# Mutating a nanobody against thioredoxin

The target is a thioredoxin from Thioalkalivibrio. The site is made mostly of loops, with a few helical residues.

Target sequence: MSQSSSADKPGASGDLPALDAGGFHHRLQEVPGAAVVLFTRRGCSACHAMGDALRRWQVEGDAPALFCVDAEVDTALVREFEVFHLPALFVFVDGEYHGPLQTPPRVPLLRQALQARLRLPPEEAP

Starting nanobody sequence: QVQLQESGGGLVQAGGSLRLSCAASGTIFINTDFGWYRQAPGKERELVAGINDDGFTLYADSVKSRFTISRDNAKNTVYLQMNSLKPEDTAVYYCAANLSPWQEDKYWGQGTQVTVSS

The two are predicted to dock like this:
């Protein structure tokens, strides 16, 4: 069943569009190709470092579609994706869960991690 | 090599309390995040509680306000205080560790059984 979604809202990571539980899956199904979702919170220095790296990647021009989830607000999404700790990054391809990214917050490593993840088969969603 | 050893499980009556411990060895505890998962027979493993290296915690809705995760960096040990236990908390409880805040390489303990009788 398709889900209704609300318009994107400002995210906890500045300019990255935020997703919430009501619109998460629907919005991602509108993105052709790769999308990366950051689970984040305010007051988390590692989360801010990752958000900063993702925004720098956007400036470089070859980033996938990027989104964030406020893990303190969207506890249903935290539970759905079994978010263990923050920050967490997940890859979606054509709206379908593909798998996690686990990498330091530097653009060259993000680029390499995404390409490596995309060469692997999709994992079963949590 | 990281090794995690859980202890403190057992049989307890509903309404009771238990404290689980997870001793970590073979790792640098700094920058390591920890968590507790559980798996009941016939069910998928689920997150119970996580704690980042800076002390930020996450809890499953089913255990909120009843369970508390904590860490003692001097002892390389993570704890799960479980209060107001219910029969549905019965499961094997597993400790897990990520060696960096970027969630590289997760390690698991062998688990400890918790049984809550009515």

All structures and binding outcomes here are computational estimates, and none has been measured. Numbering runs sequentially along each chain, not by an antibody scheme. Each trial mutates the working design, the best nanobody so far, and is compared with it.

## Trial 1: G35→W, F56→Y, P101→I, Q103→M

Binder G35 and P101 only graze the target, while F56 rests against target R41, E72 and L86. Binder Q103 hydrogen-bonds to the target backbone at H85 and P87. True or false: this variant is predicted to bind less tightly?

True, modelled binding is weaker. No reliable pose emerges, so contacts cannot identify the mutation responsible.

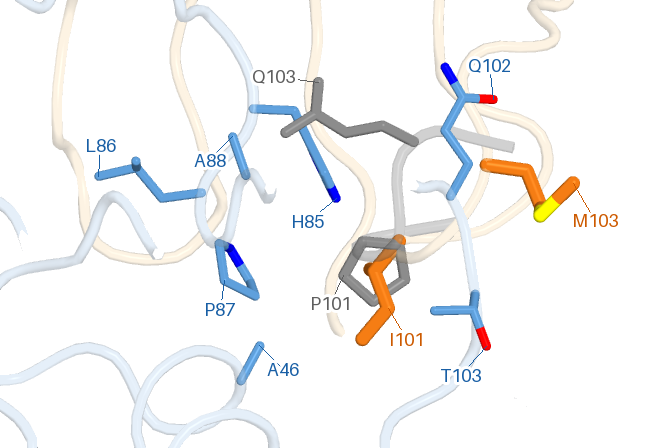
Q103→M and P101→I, with old side chains gray, new ones orange, and target residues including A46, H85, P87 and Q102 blue. In every panel, a dashed line is a polar contact in that particular model; the text goes by what most predictions agree on, which may be fewer bonds.

## Trial 2: F34→M

In CDR1, F34 hydrogen-bonds through its backbone to target H85. Is F34→M predicted to be affinity-enhancing, affinity-reducing or affinity-neutral?

Strongly affinity-reducing in the model, with an uncertain pose. Methionine has the same backbone, so that bond alone does not explain the drop.

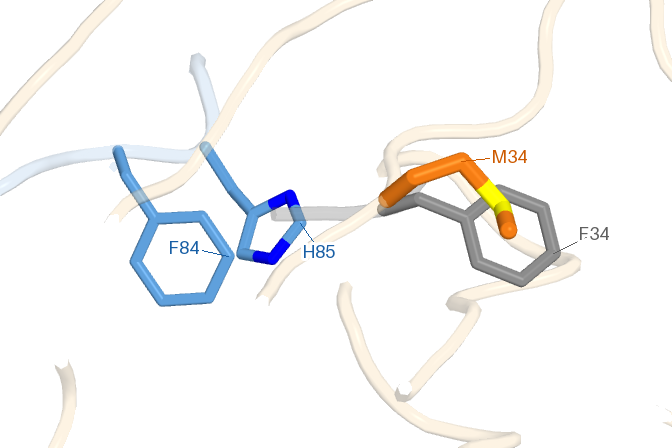
F34→M beside target F84 and H85.

## Trial 3: S100→D

S100 in CDR3 has no consistent target contact. Is the nanobody expected to be a worse binder after S100→D?

Yes, it is predicted to bind worse, and cannot be placed reliably. The added charge might disturb the loop, but the contacts offer no explanation.

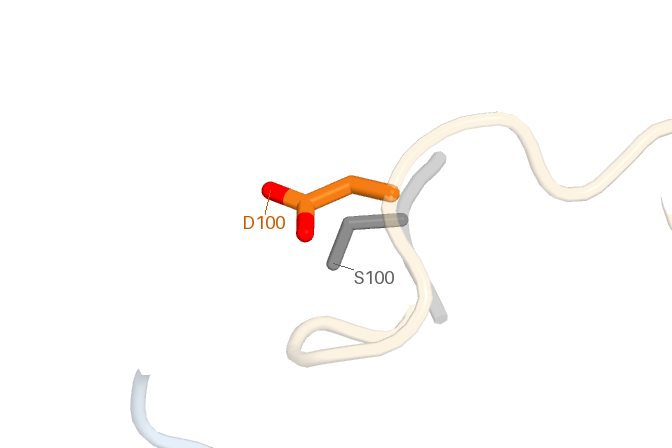
S100→D, with no target residue near enough to draw.

## Trial 4: N98→V

N98 in CDR3 lies against target F84. Would N98→V tighten or loosen the modelled grip?

Neither, likely, so the working design stays. Valine still meets target F84, suggesting that either side chain suits this ring. Elsewhere, target H85 loses its packing with binder N52 and its backbone hydrogen bond with binder Q103.

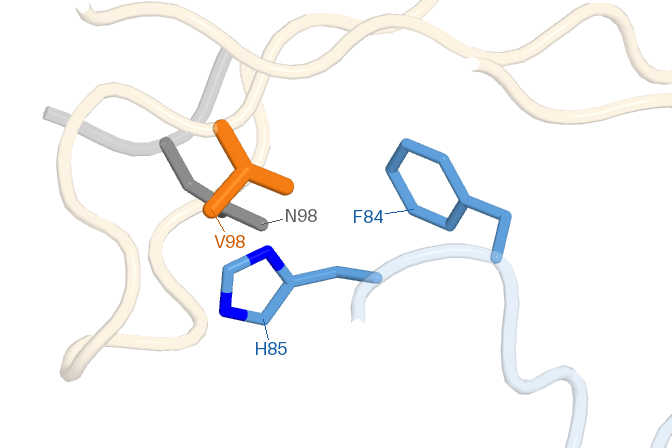
N98→V with target F84 and H85.

## Trial 5: W102→G

W102 in CDR3 nestles among target A46, M50, P87, T103, P104 and P105. True or false: the W102→G variant is expected to bind less tightly?

True, predicted binding is far weaker, with no dependable pose. Removing the side chain probably leaves this largely nonpolar patch uncovered.

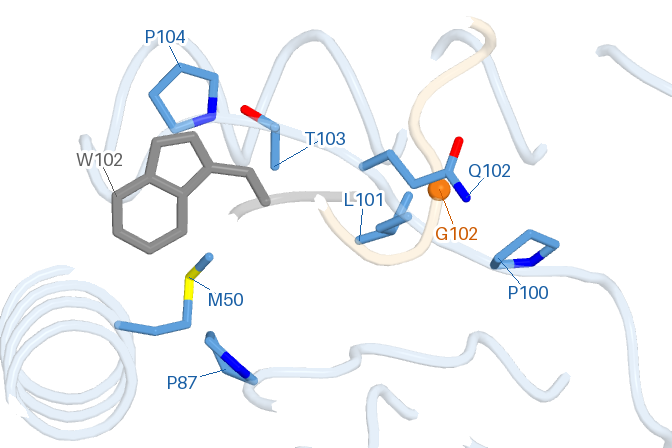
W102→G laid onto the earlier pose, with target residues including M50, P87, T103 and P104.

## Trial 6: I51→N, N52→L, A96→F, Q103→Y

In CDR2, I51 grazes target H85, and N52 hydrogen-bonds to target H85 and the L86 backbone. In CDR3, A96 touches target F84, and Q103 bonds to the target backbone. Do these mutations enhance, reduce or preserve predicted affinity?

They reduce it, leaving the pose unresolved. Lost polar bonds or crowding by the new rings could contribute, but no single cause is isolated.

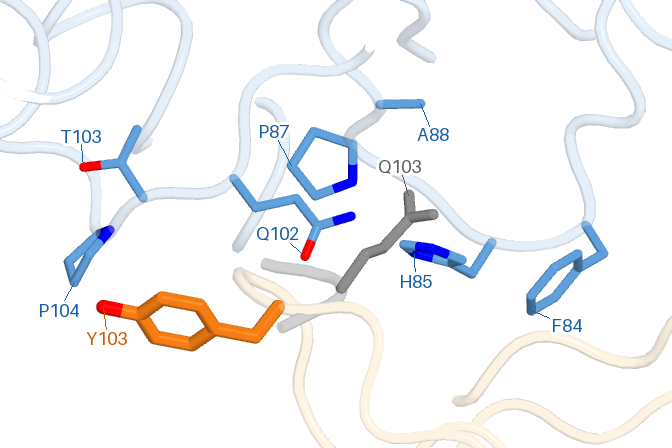
Q103→Y among target residues including F84, H85, P87 and Q102.

## Trial 7: N52→Y

Binder N52 leans on target H85 as well as hydrogen-bonding to it. Is this a worse predicted binder after N52→Y alone?

Yes, it is computed to bind far worse. There is no trustworthy pose to inspect, but tyrosine may be too bulky for the space asparagine occupies.

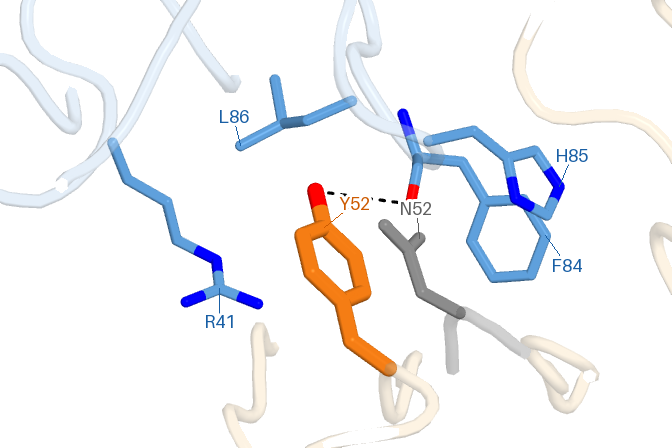
N52→Y near target R41, F84, H85 and L86.

## Trial 8: D54→E

D54 in CDR2 forms a salt bridge with target R41. Would D54→E tighten or loosen the predicted grip?

Loosen it greatly, and the model settles on no clear pose. Glutamate keeps the charge but is one carbon longer, which suggests that the acid's placement matters.

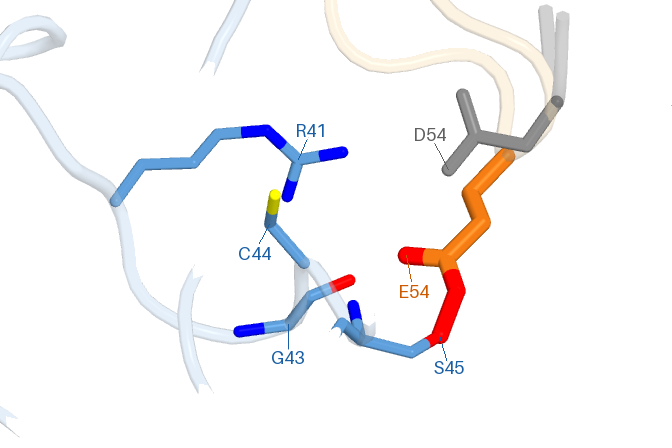
D54→E with target R41, G43, C44 and S45.

## Trial 9: F34→M, F56→W, N98→V, E104→F

The working design is still the starting nanobody. Its F34 bonds to target H85, F56 meets target R41, E72 and L86, N98 touches target F84, and E104 in CDR3 touches target Q102. True or false: this variant is modelled to bind less tightly?

False; it is predicted to bind more tightly, and all four mutations carry forward.

Binder W56 covers target R41, A71, F84 and L86. Binder F104 reaches target H85, A88, F90, P100 and Q102, with a backbone hydrogen bond to the last. Binder V98 meets target F84 and H85, while M34 only brushes target F84.

Elsewhere, binder L58 gains contact with target V78 and F84, and binder K64 approaches the similarly charged target R79. Binder N52 stops packing against target H85, and binder Q103 loses its bonds to the target backbone.

The new aromatic rings plausibly bury more nonpolar surface, though neither is tested alone. F34→M by itself sharply lowers predicted binding, so its effect appears to depend on context.

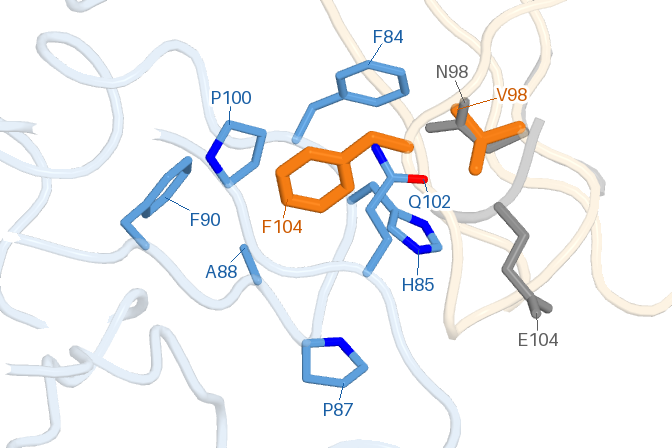
E104→F and N98→V, with the old binder laid onto the new pose near target residues including F84, H85, F90 and Q102.

## Trial 10: D33→T, D54→L, V98→L, D105→G

Binder D33, in CDR1, and V98 both touch target F84 and H85, with D33 hydrogen-bonding to the histidine. Binder D54 pairs with target R41, and D105 in CDR3 skims target Q102. Is this set computed to be affinity-enhancing, affinity-reducing or affinity-neutral?

Sharply affinity-reducing in the prediction, with no credible pose. Losing the salt bridge is one likely cause, though the other mutations may contribute.

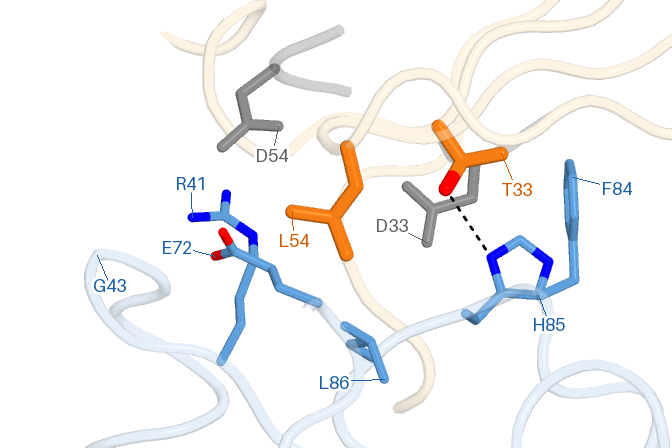
D33→T and D54→L with target residues including R41, F84 and H85.

## Trial 11: L58→T

L58 in CDR2 sits against target V78 and F84. Is the nanobody predicted to be a worse binder after L58→T?

No, it is expected to bind better, and becomes the working design. Threonine keeps only the contact with target F84. A smaller side chain may fit more easily beside binder W56, but the contacts alone do not explain the gain.

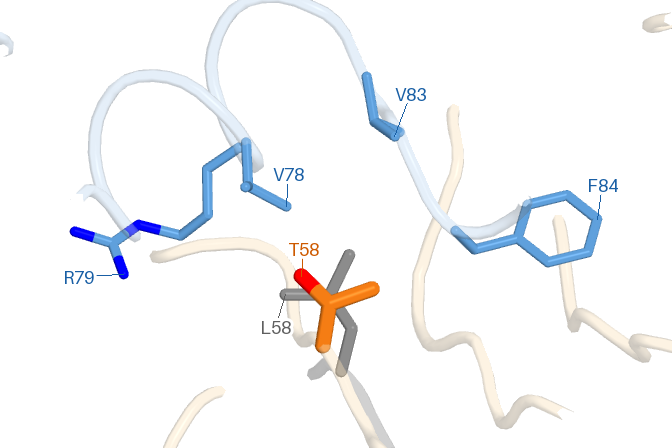
L58→T beside target V78, R79, V83 and F84.

## Trial 12: W56→M, Y59→S, W102→H, F104→I

Binder W56 now spans target R41, A71, E72, V78, F84 and L86, while Y59 in CDR2 grazes target R79. Binder W102 covers the target's proline-rich patch, and F104 meets target A88, P100 and Q102. Would these mutations tighten or loosen the computed grip?

Loosen it severely, leaving the placement uncertain. Shrinking four aromatic residues together probably sacrifices packing, though their shares cannot be separated.

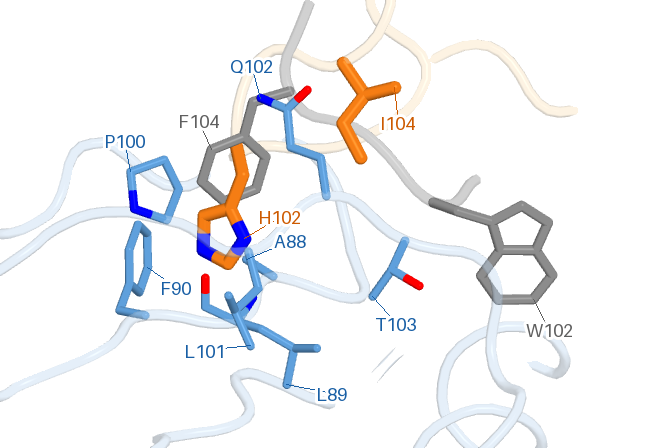
W102→H and F104→I laid onto the earlier pose, with target residues including A88, F90, P100 and Q102.

## Trial 13: N52→S

By now, binder N52 only brushes target R41 and F84. True or false: the N52→S variant is predicted to bind less tightly?

False; modelled binding is tighter, and serine joins the working design. It merely grazes target R41, so no new bond explains the gain. Relief of crowding would fit both this result and the earlier losses with tyrosine and, among other mutations, leucine.

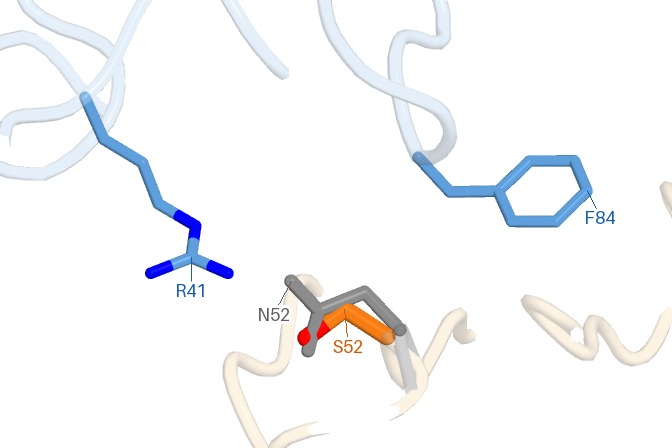
N52→S near target R41 and F84.

## Trial 14: D54→L

Binder D54 still forms its salt bridge with target R41. Does D54→L alone enhance, reduce or preserve modelled affinity?

It reduces it greatly, and no firm pose emerges. Leucine cannot pair with arginine's charge. Together with D54→E, this suggests a need for both negative charge and short reach.

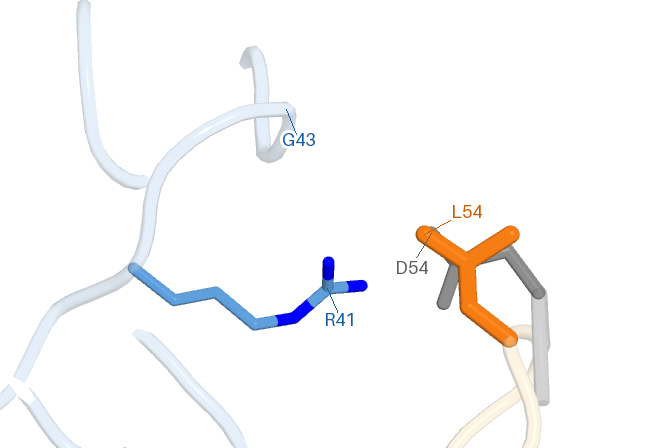
D54→L beside target R41 and G43.

## Trial 15: W102→F

Binder W102 rests on target A46, M50, P87, P104 and P105. Is this expected to be a worse binder after W102→F?

No, predicted binding is about the same, and tryptophan stays. Phenylalanine touches the same residues, so a single nonpolar ring seems sufficient.

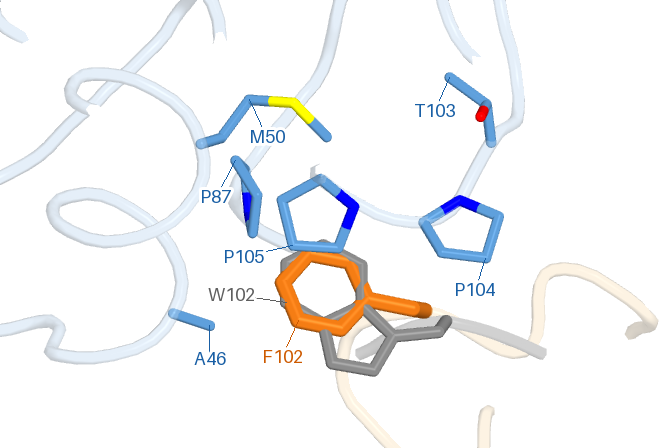
W102→F among target A46, M50, P87, T103, P104 and P105.

## The resulting design

The best design comes from trial 13 and carries F34→M, N52→S, F56→W, L58→T, N98→V and E104→F. It is predicted to bind far better than the start, with moderate confidence in its modelled interface.

Final sequence: QVQLQESGGGLVQAGGSLRLSCAASGTIFINTDMGWYRQAPGKERELVAGISDDGWTTYADSVKSRFTISRDNAKNTVYLQMNSLKPEDTAVYYCAAVLSPWQFDKYWGQGTQVTVSS

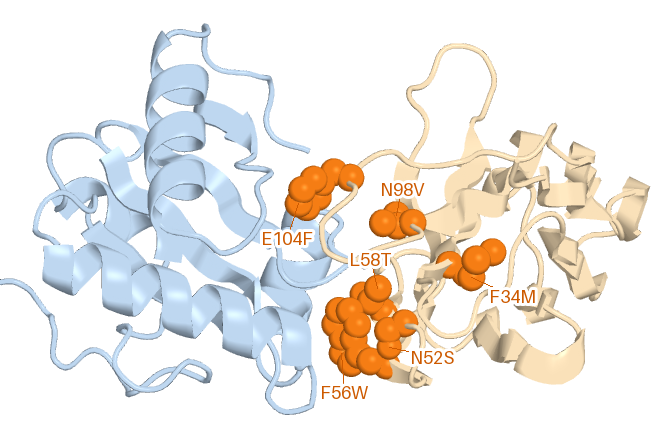
The final complex, with the target pale blue, the binder pale orange, and side chains that differ from the start as orange spheres.

## What this target wants

The predictions favor surrounding target F84, here with binder D33, Y37, L47, W56, T58, V98 and K106. Neighboring target H85 hydrogen-bonds with binder D33 and the P101 backbone, while target R79 forms a salt bridge with binder D61.

The clearest preferences are for aspartate at binder position 54, facing target R41, and a nonpolar aromatic at binder position 102, covering the proline-rich patch. Small polar residues are favored at binder positions 52 and 58. Binder W56 and F104 also look useful, although their support comes only from combined mutations.

The predictions argue against lengthening or neutralizing the binder's acid at 54, putting a bulky ring at 52, or stripping the ring from 102.